Designing an antibody Fv against lipoprotein LpqN

The starting design is an antibody Fv that lays its heavy-chain CDR-H3 loop along an exposed stretch of LpqN, a Corynebacterium lipoprotein. All structures and binding outcomes here are computed rather than measured.

Target: MNVIAYDKSISEAPLANATAQLEQCSAMTVEVAGITQNVTTEQRPFEADASDGYAMVQTTESGDGAPLQVYTTVAEKNGVIVTIGVSTADEASIQAVNDTLDMILERV

Starting design: VH: QVQLVQSGAEVKKPGSSVKVSCKSSGGDRPVKRMSWVRQAPGQGLDWMGGIRFKDGKAAYAQKFQGRVTISADIFSNTAYMELNSLTSEDTAVYFCARVIGSEKNPIMDVWGQGTTVTVSS VL: QSALTQPPAVSGTPGQRVTISCSGSDSFMSKNGINWYQQFPGTAPKLLIYSNINRMSVVPDRFSGSKSGTSASLAISGLQSEDEAEYYCAAFDNNLKGFVFGGGTQLTVL

In silico complex, binder last:
Amino acid sequence: MNVIAYDKSISEAPLANATAQLEQCSAMTVEVAGITQNVTTEQRPFEADASDGYAMVQTTESGDGAPLQVYTTVAEKNGVIVTIGVSTADEASIQAVNDTLDMILERV
Amino acid sequence: QVQLVQSGAEVKKPGSSVKVSCKSSGGDRPVKRMSWVRQAPGQGLDWMGGIRFKDGKAAYAQKFQGRVTISADIFSNTAYMELNSLTSEDTAVYFCARVIGSEKNPIMDVWGQGTTVTVSS
Amino acid sequence: QSALTQPPAVSGTPGQRVTISCSGSDSFMSKNGINWYQQFPGTAPKLLIYSNINRMSVVPDRFSGSKSGTSASLAISGLQSEDEAEYYCAAFDNNLKGFVFGGGTQLTVL
Repeated sequence: MNVIAYDKSISEAPLANATAQLEQCSAMTVEVAGITQNVTTEQRPFEADASDGYAMVQTTESGDGAPLQVYTTVAEKNGVIVTIGVSTADEASIQAVNDTLDMILERV
Repeated sequence: QVQLVQSGAEVKKPGSSVKVSCKSSGGDRPVKRMSWVRQAPGQGLDWMGGIRFKDGKAAYAQKFQGRVTISADIFSNTAYMELNSLTSEDTAVYFCARVIGSEKNPIMDVWGQGTTVTVSS
Repeated sequence: QSALTQPPAVSGTPGQRVTISCSGSDSFMSKNGINWYQQFPGTAPKLLIYSNINRMSVVPDRFSGSKSGTSASLAISGLQSEDEAEYYCAAFDNNLKGFVFGGGTQLTVL
């Protein structure tokens, strides 16, 4: 679980035009180290008490194993941007991320 | 699995008031925000207002401003909608709905079963 | 007058693809995401799609949402008799700080 929190005056890029970017990049093909990978992005309902935010699961498939999934959530409250990610998308891990986000947002 | 259970049907006289309750239960996180929506017979959906449980801050649709009071009890996980000065035009089904999402992009994702309020003389 | 306009009725036959439109002003549609609800008679609305394209996990993938310009659409492929219902588009209006609904569209499956 990776957690980043900072004053939004440093950067608003994680939230700027996020809805349009998530819709435009919902499915794409990328190459990493010469291997073609299919990446899909699916939004999840954002449940935290924040001014702005989103949650998503990115799934990467290269055809030779179980898909790699990353759950990411981004929130803004009181001028602070909080980003949390985890390299799995099982429901227990997603719940732990969302609980951690709630705890951080209560203190900002 | 969050569930919203509303109080039972009510029959009211014109000029009186009605108070409908909506209790949330289940799920792994408490409900933080609730909306009230009504639907007159054969008509569409009409948002009345909503509330944030944490501080009791309520907002109201202009159509209902001054006649509706929305409140919440965080300890019982219950929201209330009280509508005053009833007329026959207030005959409708009244729904509560959980609100999730950011302040910028809220959604009503889980709804109560509805409470029928009939206003007749 | 609602900020969102829907046709009052649409129809289709089983197996077909139907679309239900939802239109608003350019400024409203560019600023606010569109949600879609299904309502059967005597029951509460059920959220199908939020923020233009995002399907709720329990909703079959034959339901899809889109938005382009001043119009949003709910598409139902492989139409089934149980899809016969009232469908509402909705949005949170960030100027009024409240939810708004379209007038609803009755889908009939012939």

Numbering runs sequentially along each chain, and binder residues are marked heavy or light. Heavy G101, E103 and K104 form backbone-to-backbone hydrogen bonds with target F46, A50 and S51, respectively. Salt bridges join heavy K104 to target D52, and heavy R29 and K32 to target D102 on a helix. The light chain covers target Q43 to P45 and the helical E23. Each design is built from and compared with the reference, the best design so far.

Problem: What happens with heavy G101L and K104Y plus light Y50E and S51H?

Solution: The design scores far below the reference and cannot be placed reliably on the target. Tyrosine cannot keep heavy K104's salt bridge to target D52, and leucine may crowd the backbone pairing with target F46.

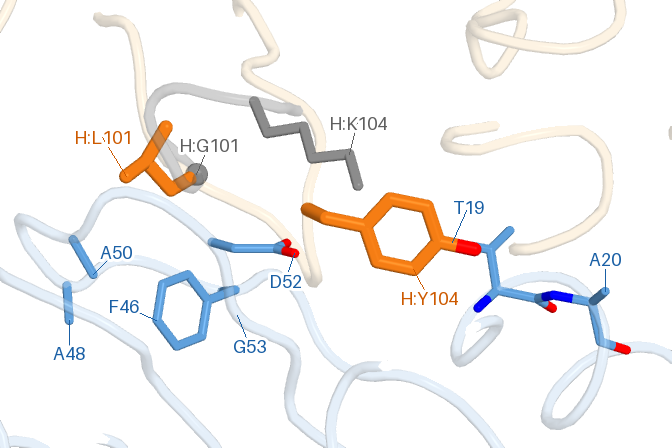
Heavy K104Y and G101L are overlaid on the reference pose near target F46, A50 and D52, with old side chains gray, new ones orange and target residues blue. The close-ups each come from a single predicted structure, whose polar contacts are dashed; only those that persist from model to model count as bonds in the text.

Problem: How do heavy R29N, I100N and E103I fare with light I53G?

Solution: They are predicted to destabilize the complex severely and are dropped. The new pose is uncertain, but the mutations remove the charge that pairs with target D102 and the isoleucines resting against target E47 and E23.

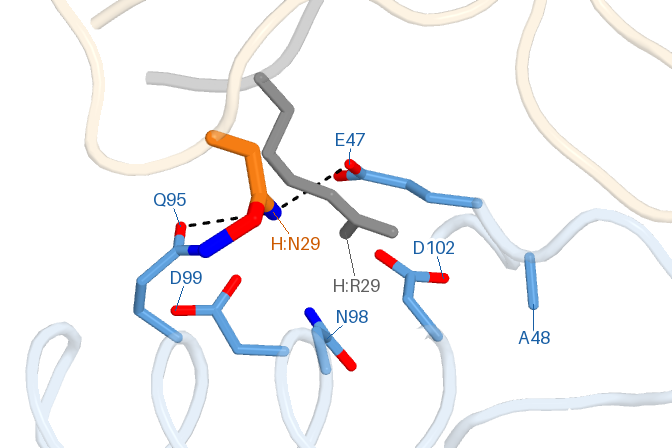
Heavy R29N is shown near target E47, D99 and D102.

Problem: What about heavy D28K, K32L and I100T with light Y50F?

Solution: This design is expected to be a stronger binder and becomes the reference. Heavy K28 loses the aspartate's hydrogen bond to target Q95, heavy L32 trades a salt bridge with target D102 for packing against D49, and heavy T100 still meets target E47. Light F50 gives up hydrogen bonds to the target backbone but lies against Q43, R44 and P45. Elsewhere, heavy K54 and R98 gain salt bridges to target D49 and E47, respectively, which may help repay the lost bonds.

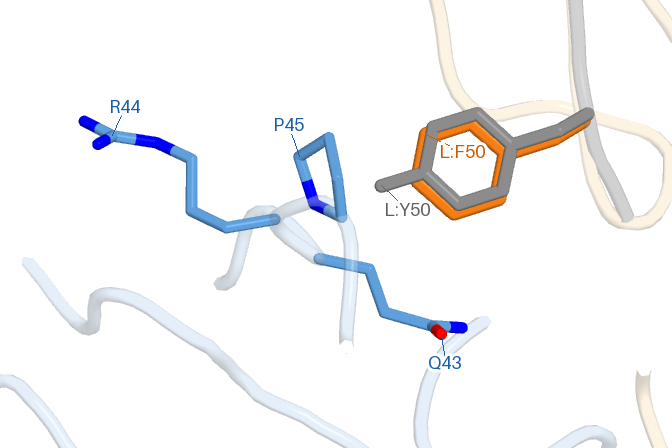
Light Y50F is shown beside target Q43, R44 and P45.

Problem: What follows from heavy L32K and E103P with light S51P and I53R?

Solution: The set is predicted to be highly damaging, so the reference stays. Light R53 gains a salt bridge to target E23, and heavy K32 still contacts target D49. However, heavy P103 and K104 lose the backbone bonds to target A50 and S51. Proline lacks an amide hydrogen and restricts the backbone, so it plausibly disrupts this pairing.

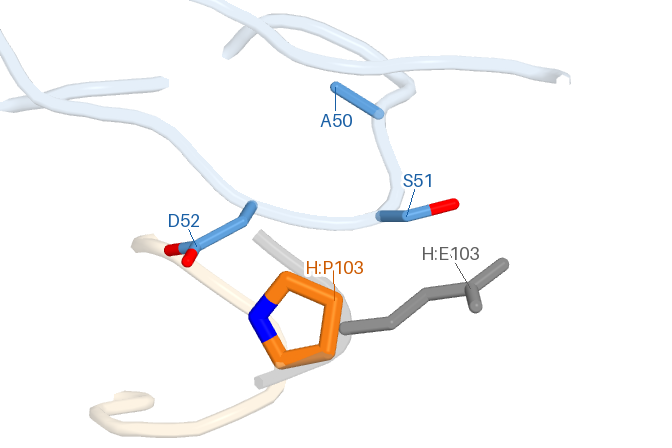
Heavy E103P appears with target A50, S51 and D52.

Problem: Where do heavy G101N, K104H and N105H lead, together with light N54H?

Solution: A much weaker binder is expected, and the mutations are discarded. No dependable pose emerges. In the reference, heavy K104 and N105 both engage target D52, and mostly neutral histidine is probably a poor substitute for lysine there.

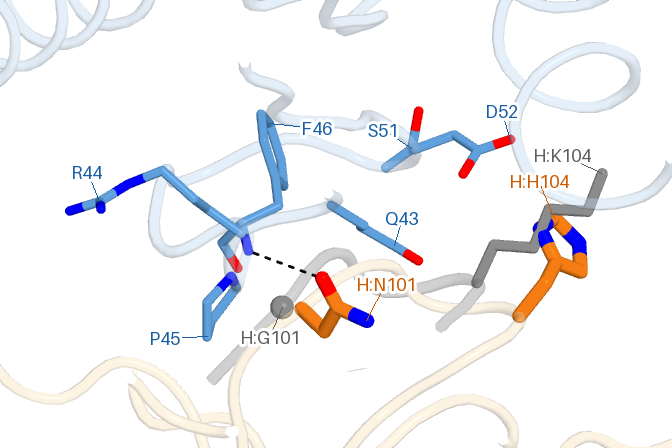
Heavy G101N and K104H are drawn with target F46, S51 and D52.

Problem: What if only heavy R29V and K54N are introduced?

Solution: The pair scores far below the reference, leaving the binding geometry unresolved. Heavy R29 bridges target E47 and D102 in the reference, while heavy K54 pairs with target D49. Losing both charges probably outweighs any relief of repulsion between heavy K54 and target K77.

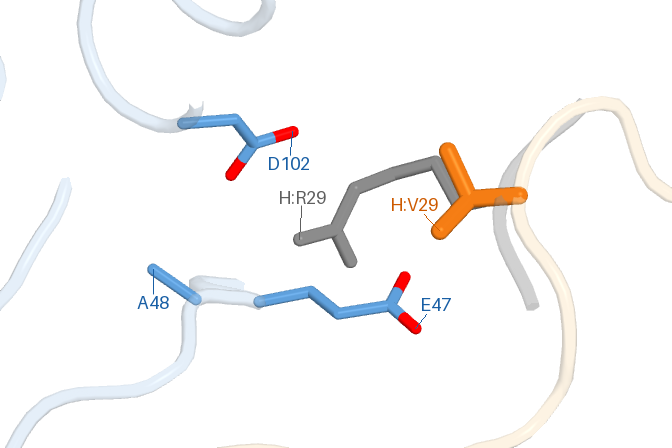
Heavy R29V is overlaid on the reference pose near target E47, A48 and D102.

Problem: How does the complex respond to heavy T100N and S102N with light F50R and I53Y?

Solution: They are predicted to destabilize it greatly, and none is kept. All the replaced residues supply packing, against target E47, F46, D52, P45 and E23 among others. The new shapes may fit poorly, but without a trustworthy pose the cause stays open.

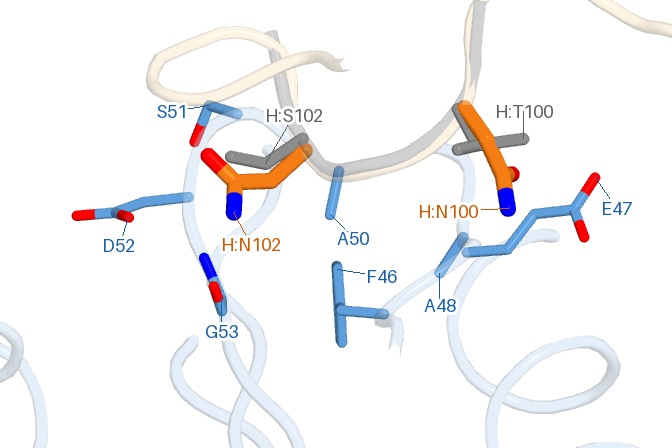
Heavy S102N and T100N are superimposed on the reference pose beside target F46, E47 and D52.

Problem: What comes of heavy K28R, R98N and G101A with light F50M?

Solution: This design is expected to bind far more weakly and is set aside. Its placement is uncertain. It removes heavy R98's charge opposite target E47, the glycine beside target F46 and the aromatic ring over target P45, any of which could matter.

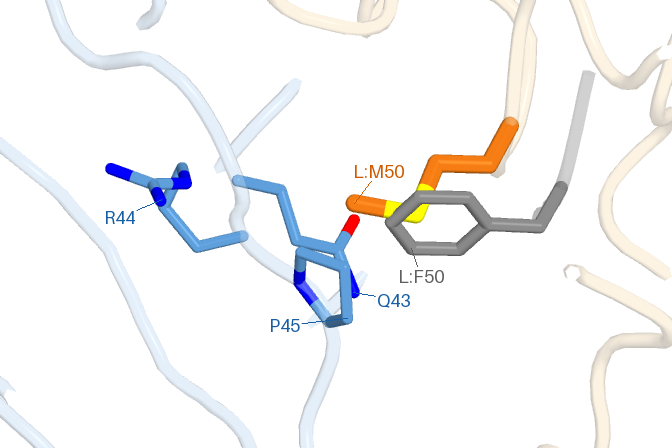
Light F50M appears beside target Q43, R44 and P45.

Problem: And heavy K28R, T100I and N105Y with light N52T?

Solution: These mutations are predicted to stabilize the complex, giving a new reference. Where lysine only grazes target Q95, heavy R28 hydrogen-bonds to it and forms a salt bridge with target D99. Heavy Y105 exchanges a hydrogen bond to target D52 for packing against T19. Heavy I100 and light T52 preserve the contacts with target E47 and E23, while light S51 gains a hydrogen bond to target Q43 and light K67 a salt bridge to target E23. The benefit may be spread across these sites.

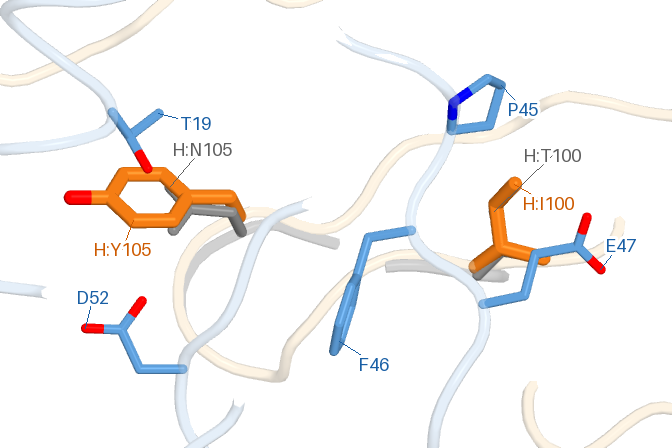
Heavy T100I and N105Y are shown with target T19, E47 and D52.

Problem: What do heavy R28D and light I53V do?

Solution: They are predicted to be tolerated, scoring about level with the reference, which is retained. Heavy D28 loses the bonds to target Q95 and D99, and light V53 only brushes target E23. This suggests that the arginine's contacts matter less than they appear to.

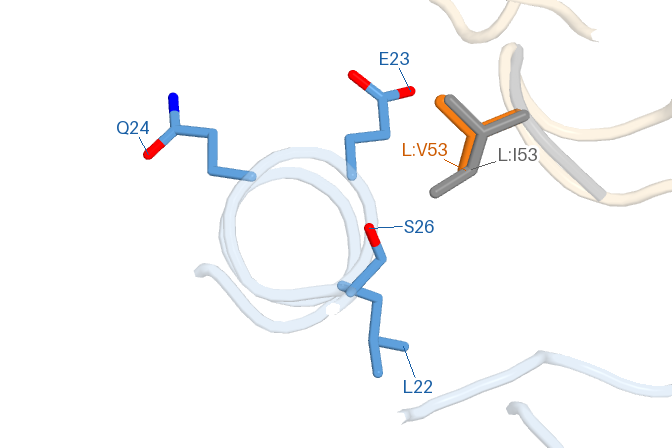
Light I53V is drawn near target L22 and E23.

Problem: How does heavy R28S fare with light F50Y, T52N and I53S?

Solution: The design scores far below the reference. Heavy S28 and light S53 scarcely reach target Q95 and E23, respectively. Light Y50 rests only on target P45, and light N52 keeps its hydrogen bond to target E23 but loses the packing. Heavy Y105's packing against target T19 and light-chain hydrogen bonds to target Q43 also disappear. Since the previous design tolerates losing heavy R28, a loosened light chain is the likelier cause.

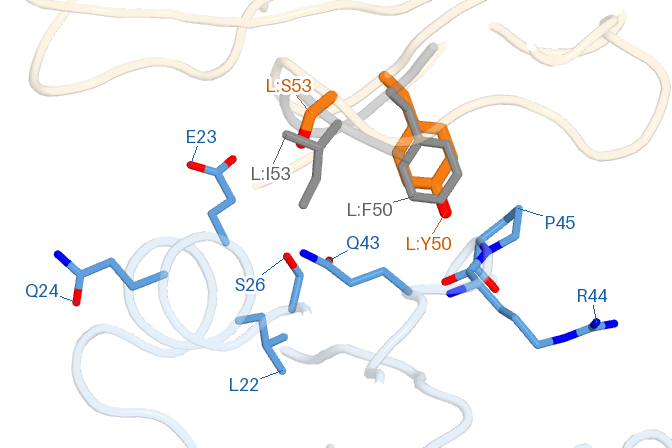
Light F50Y and I53S appear with target E23, Q43, R44 and P45.

Problem: What results from heavy G101I with light G33D, I53R and N54L?

Solution: The combination is predicted to be severely damaging and is not adopted. The pose is too uncertain to read, but branched isoleucine may obstruct the approach to target F46. Light L54 also cannot make asparagine's side-chain hydrogen bonds, and light D33 may repel target E23.

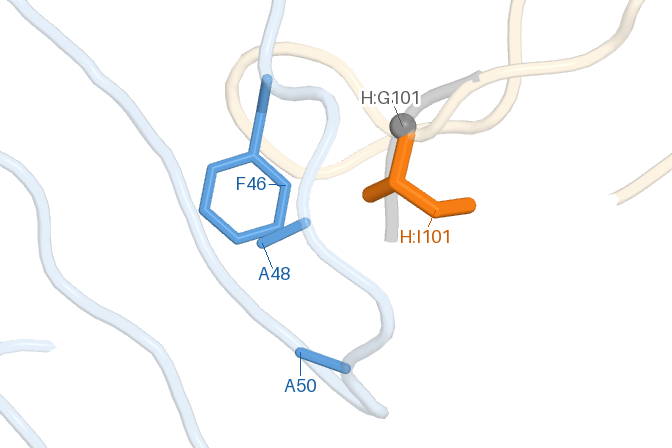
Heavy G101I is laid onto the reference pose near target F46, A48 and A50.

Problem: What about heavy G101N paired with light N32P?

Solution: A far weaker binder is expected, so the reference holds. The local contacts do not explain this: heavy N101 keeps the backbone bond to target F46 and adds another hydrogen bond, while light P32 gains packing against target E23. Elsewhere, heavy S102 loses its packing against target F46 and heavy R28 its hydrogen bond to target Q95, suggesting that the loops shift at a cost.

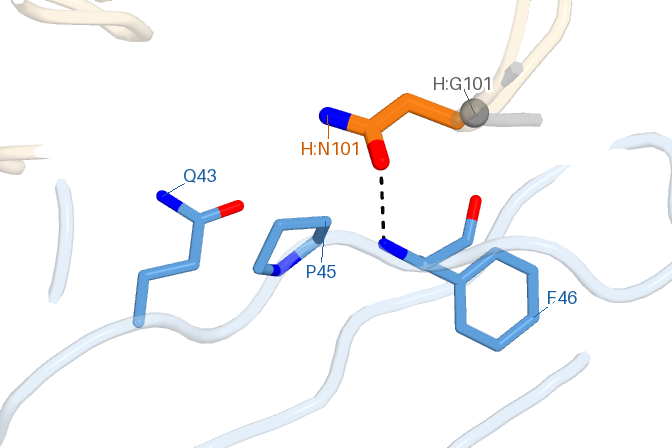
Heavy G101N is shown beside target Q43, P45 and F46.

Problem: What is the effect of heavy R29K with light N54T?

Solution: The pair is predicted to be advantageous and is carried into the reference. Heavy K29 keeps the salt bridge to target D102 and still lies against target E47 and bonds to its backbone, but loses the salt bridge there. Light T54 stays against target Q43 without the former hydrogen bond. Heavy E103's backbone bond to target S51 and light F50's packing against target Q43 also go, so the contacts do not account for the gain.

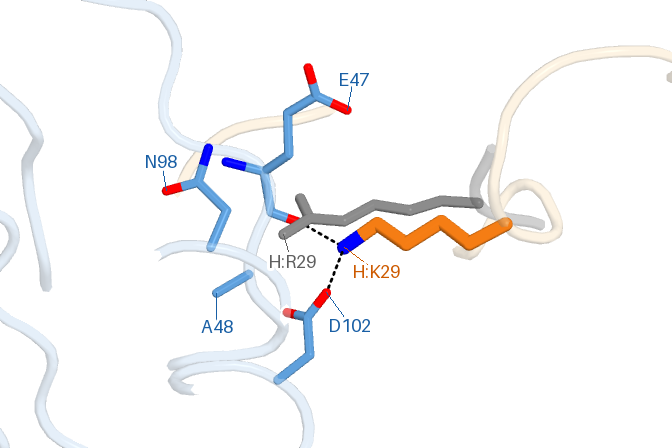
Heavy R29K appears with target E47, N98 and D102.

Problem: How do heavy R98Y, S102K and K104Y work with light I53L?

Solution: The design scores far below the reference, which stands. No reliable pose is found. The tyrosines cannot keep the salt bridges to target E47 and D52, and lysine may be too large for heavy S102's place against target F46 and D52.

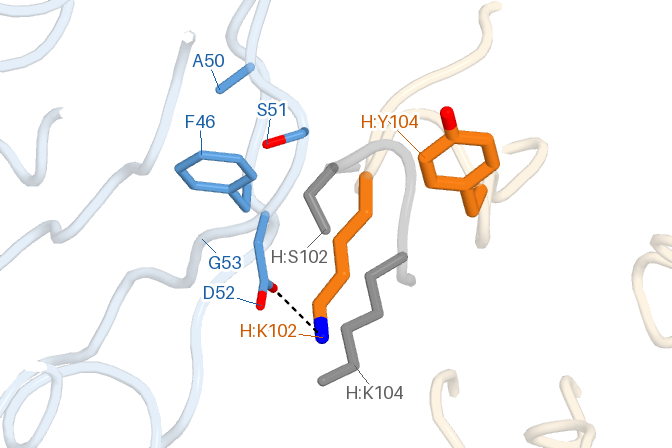
Heavy S102K and K104Y are overlaid on the reference pose near target F46, S51 and D52.

The best design overall carries heavy D28R, R29K, K32L and N105Y with light Y50F, N52T and N54T. It is expected to be a much stronger binder than the starting design, and its interface is modelled with confidence.

Final design: VH: QVQLVQSGAEVKKPGSSVKVSCKSSGGRKPVLRMSWVRQAPGQGLDWMGGIRFKDGKAAYAQKFQGRVTISADIFSNTAYMELNSLTSEDTAVYFCARVIGSEKYPIMDVWGQGTTVTVSS VL: QSALTQPPAVSGTPGQRVTISCSGSDSFMSKNGINWYQQFPGTAPKLLIFSTITRMSVVPDRFSGSKSGTSASLAISGLQSEDEAEYYCAAFDNNLKGFVFGGGTQLTVL

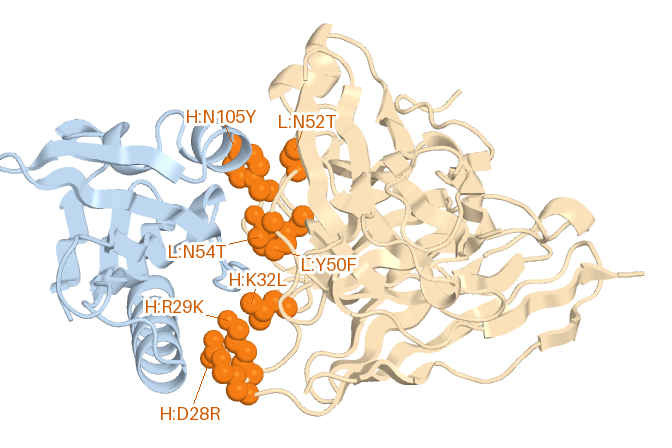
The whole final complex shows the target in pale blue and the binder in pale orange, with side chains that differ from the start as orange spheres.

What, then, does LpqN want from a binder? The predictions favor a CDR-H3 that pairs its backbone with target F46, A50 and S51, using glycine at heavy 101 and a small serine at heavy 102. Around it, they favor positive side chains facing the target's acids: lysine or arginine at heavy 29 for D102, heavy R52 for D49, heavy R98 for E47, heavy K104 for D52 and light K67 for E23. Charge at heavy 28 appears less important.

The favored packing puts isoleucine or threonine at heavy 100 against target E47, heavy L32 against target D49, heavy Y105 against target T19 and light F50 over target R44 and P45. Small hydroxyl-bearing residues at light 51, 52 and 54, with isoleucine or valine at light 53, suit target E23 and Q43.

The predictions argue against enlarging heavy G101, placing proline at heavy 103, removing the positive charge at heavy 29, 98 or 104, or putting a charge at light 50. Because every design combines mutations, each of these single-position preferences remains an inference.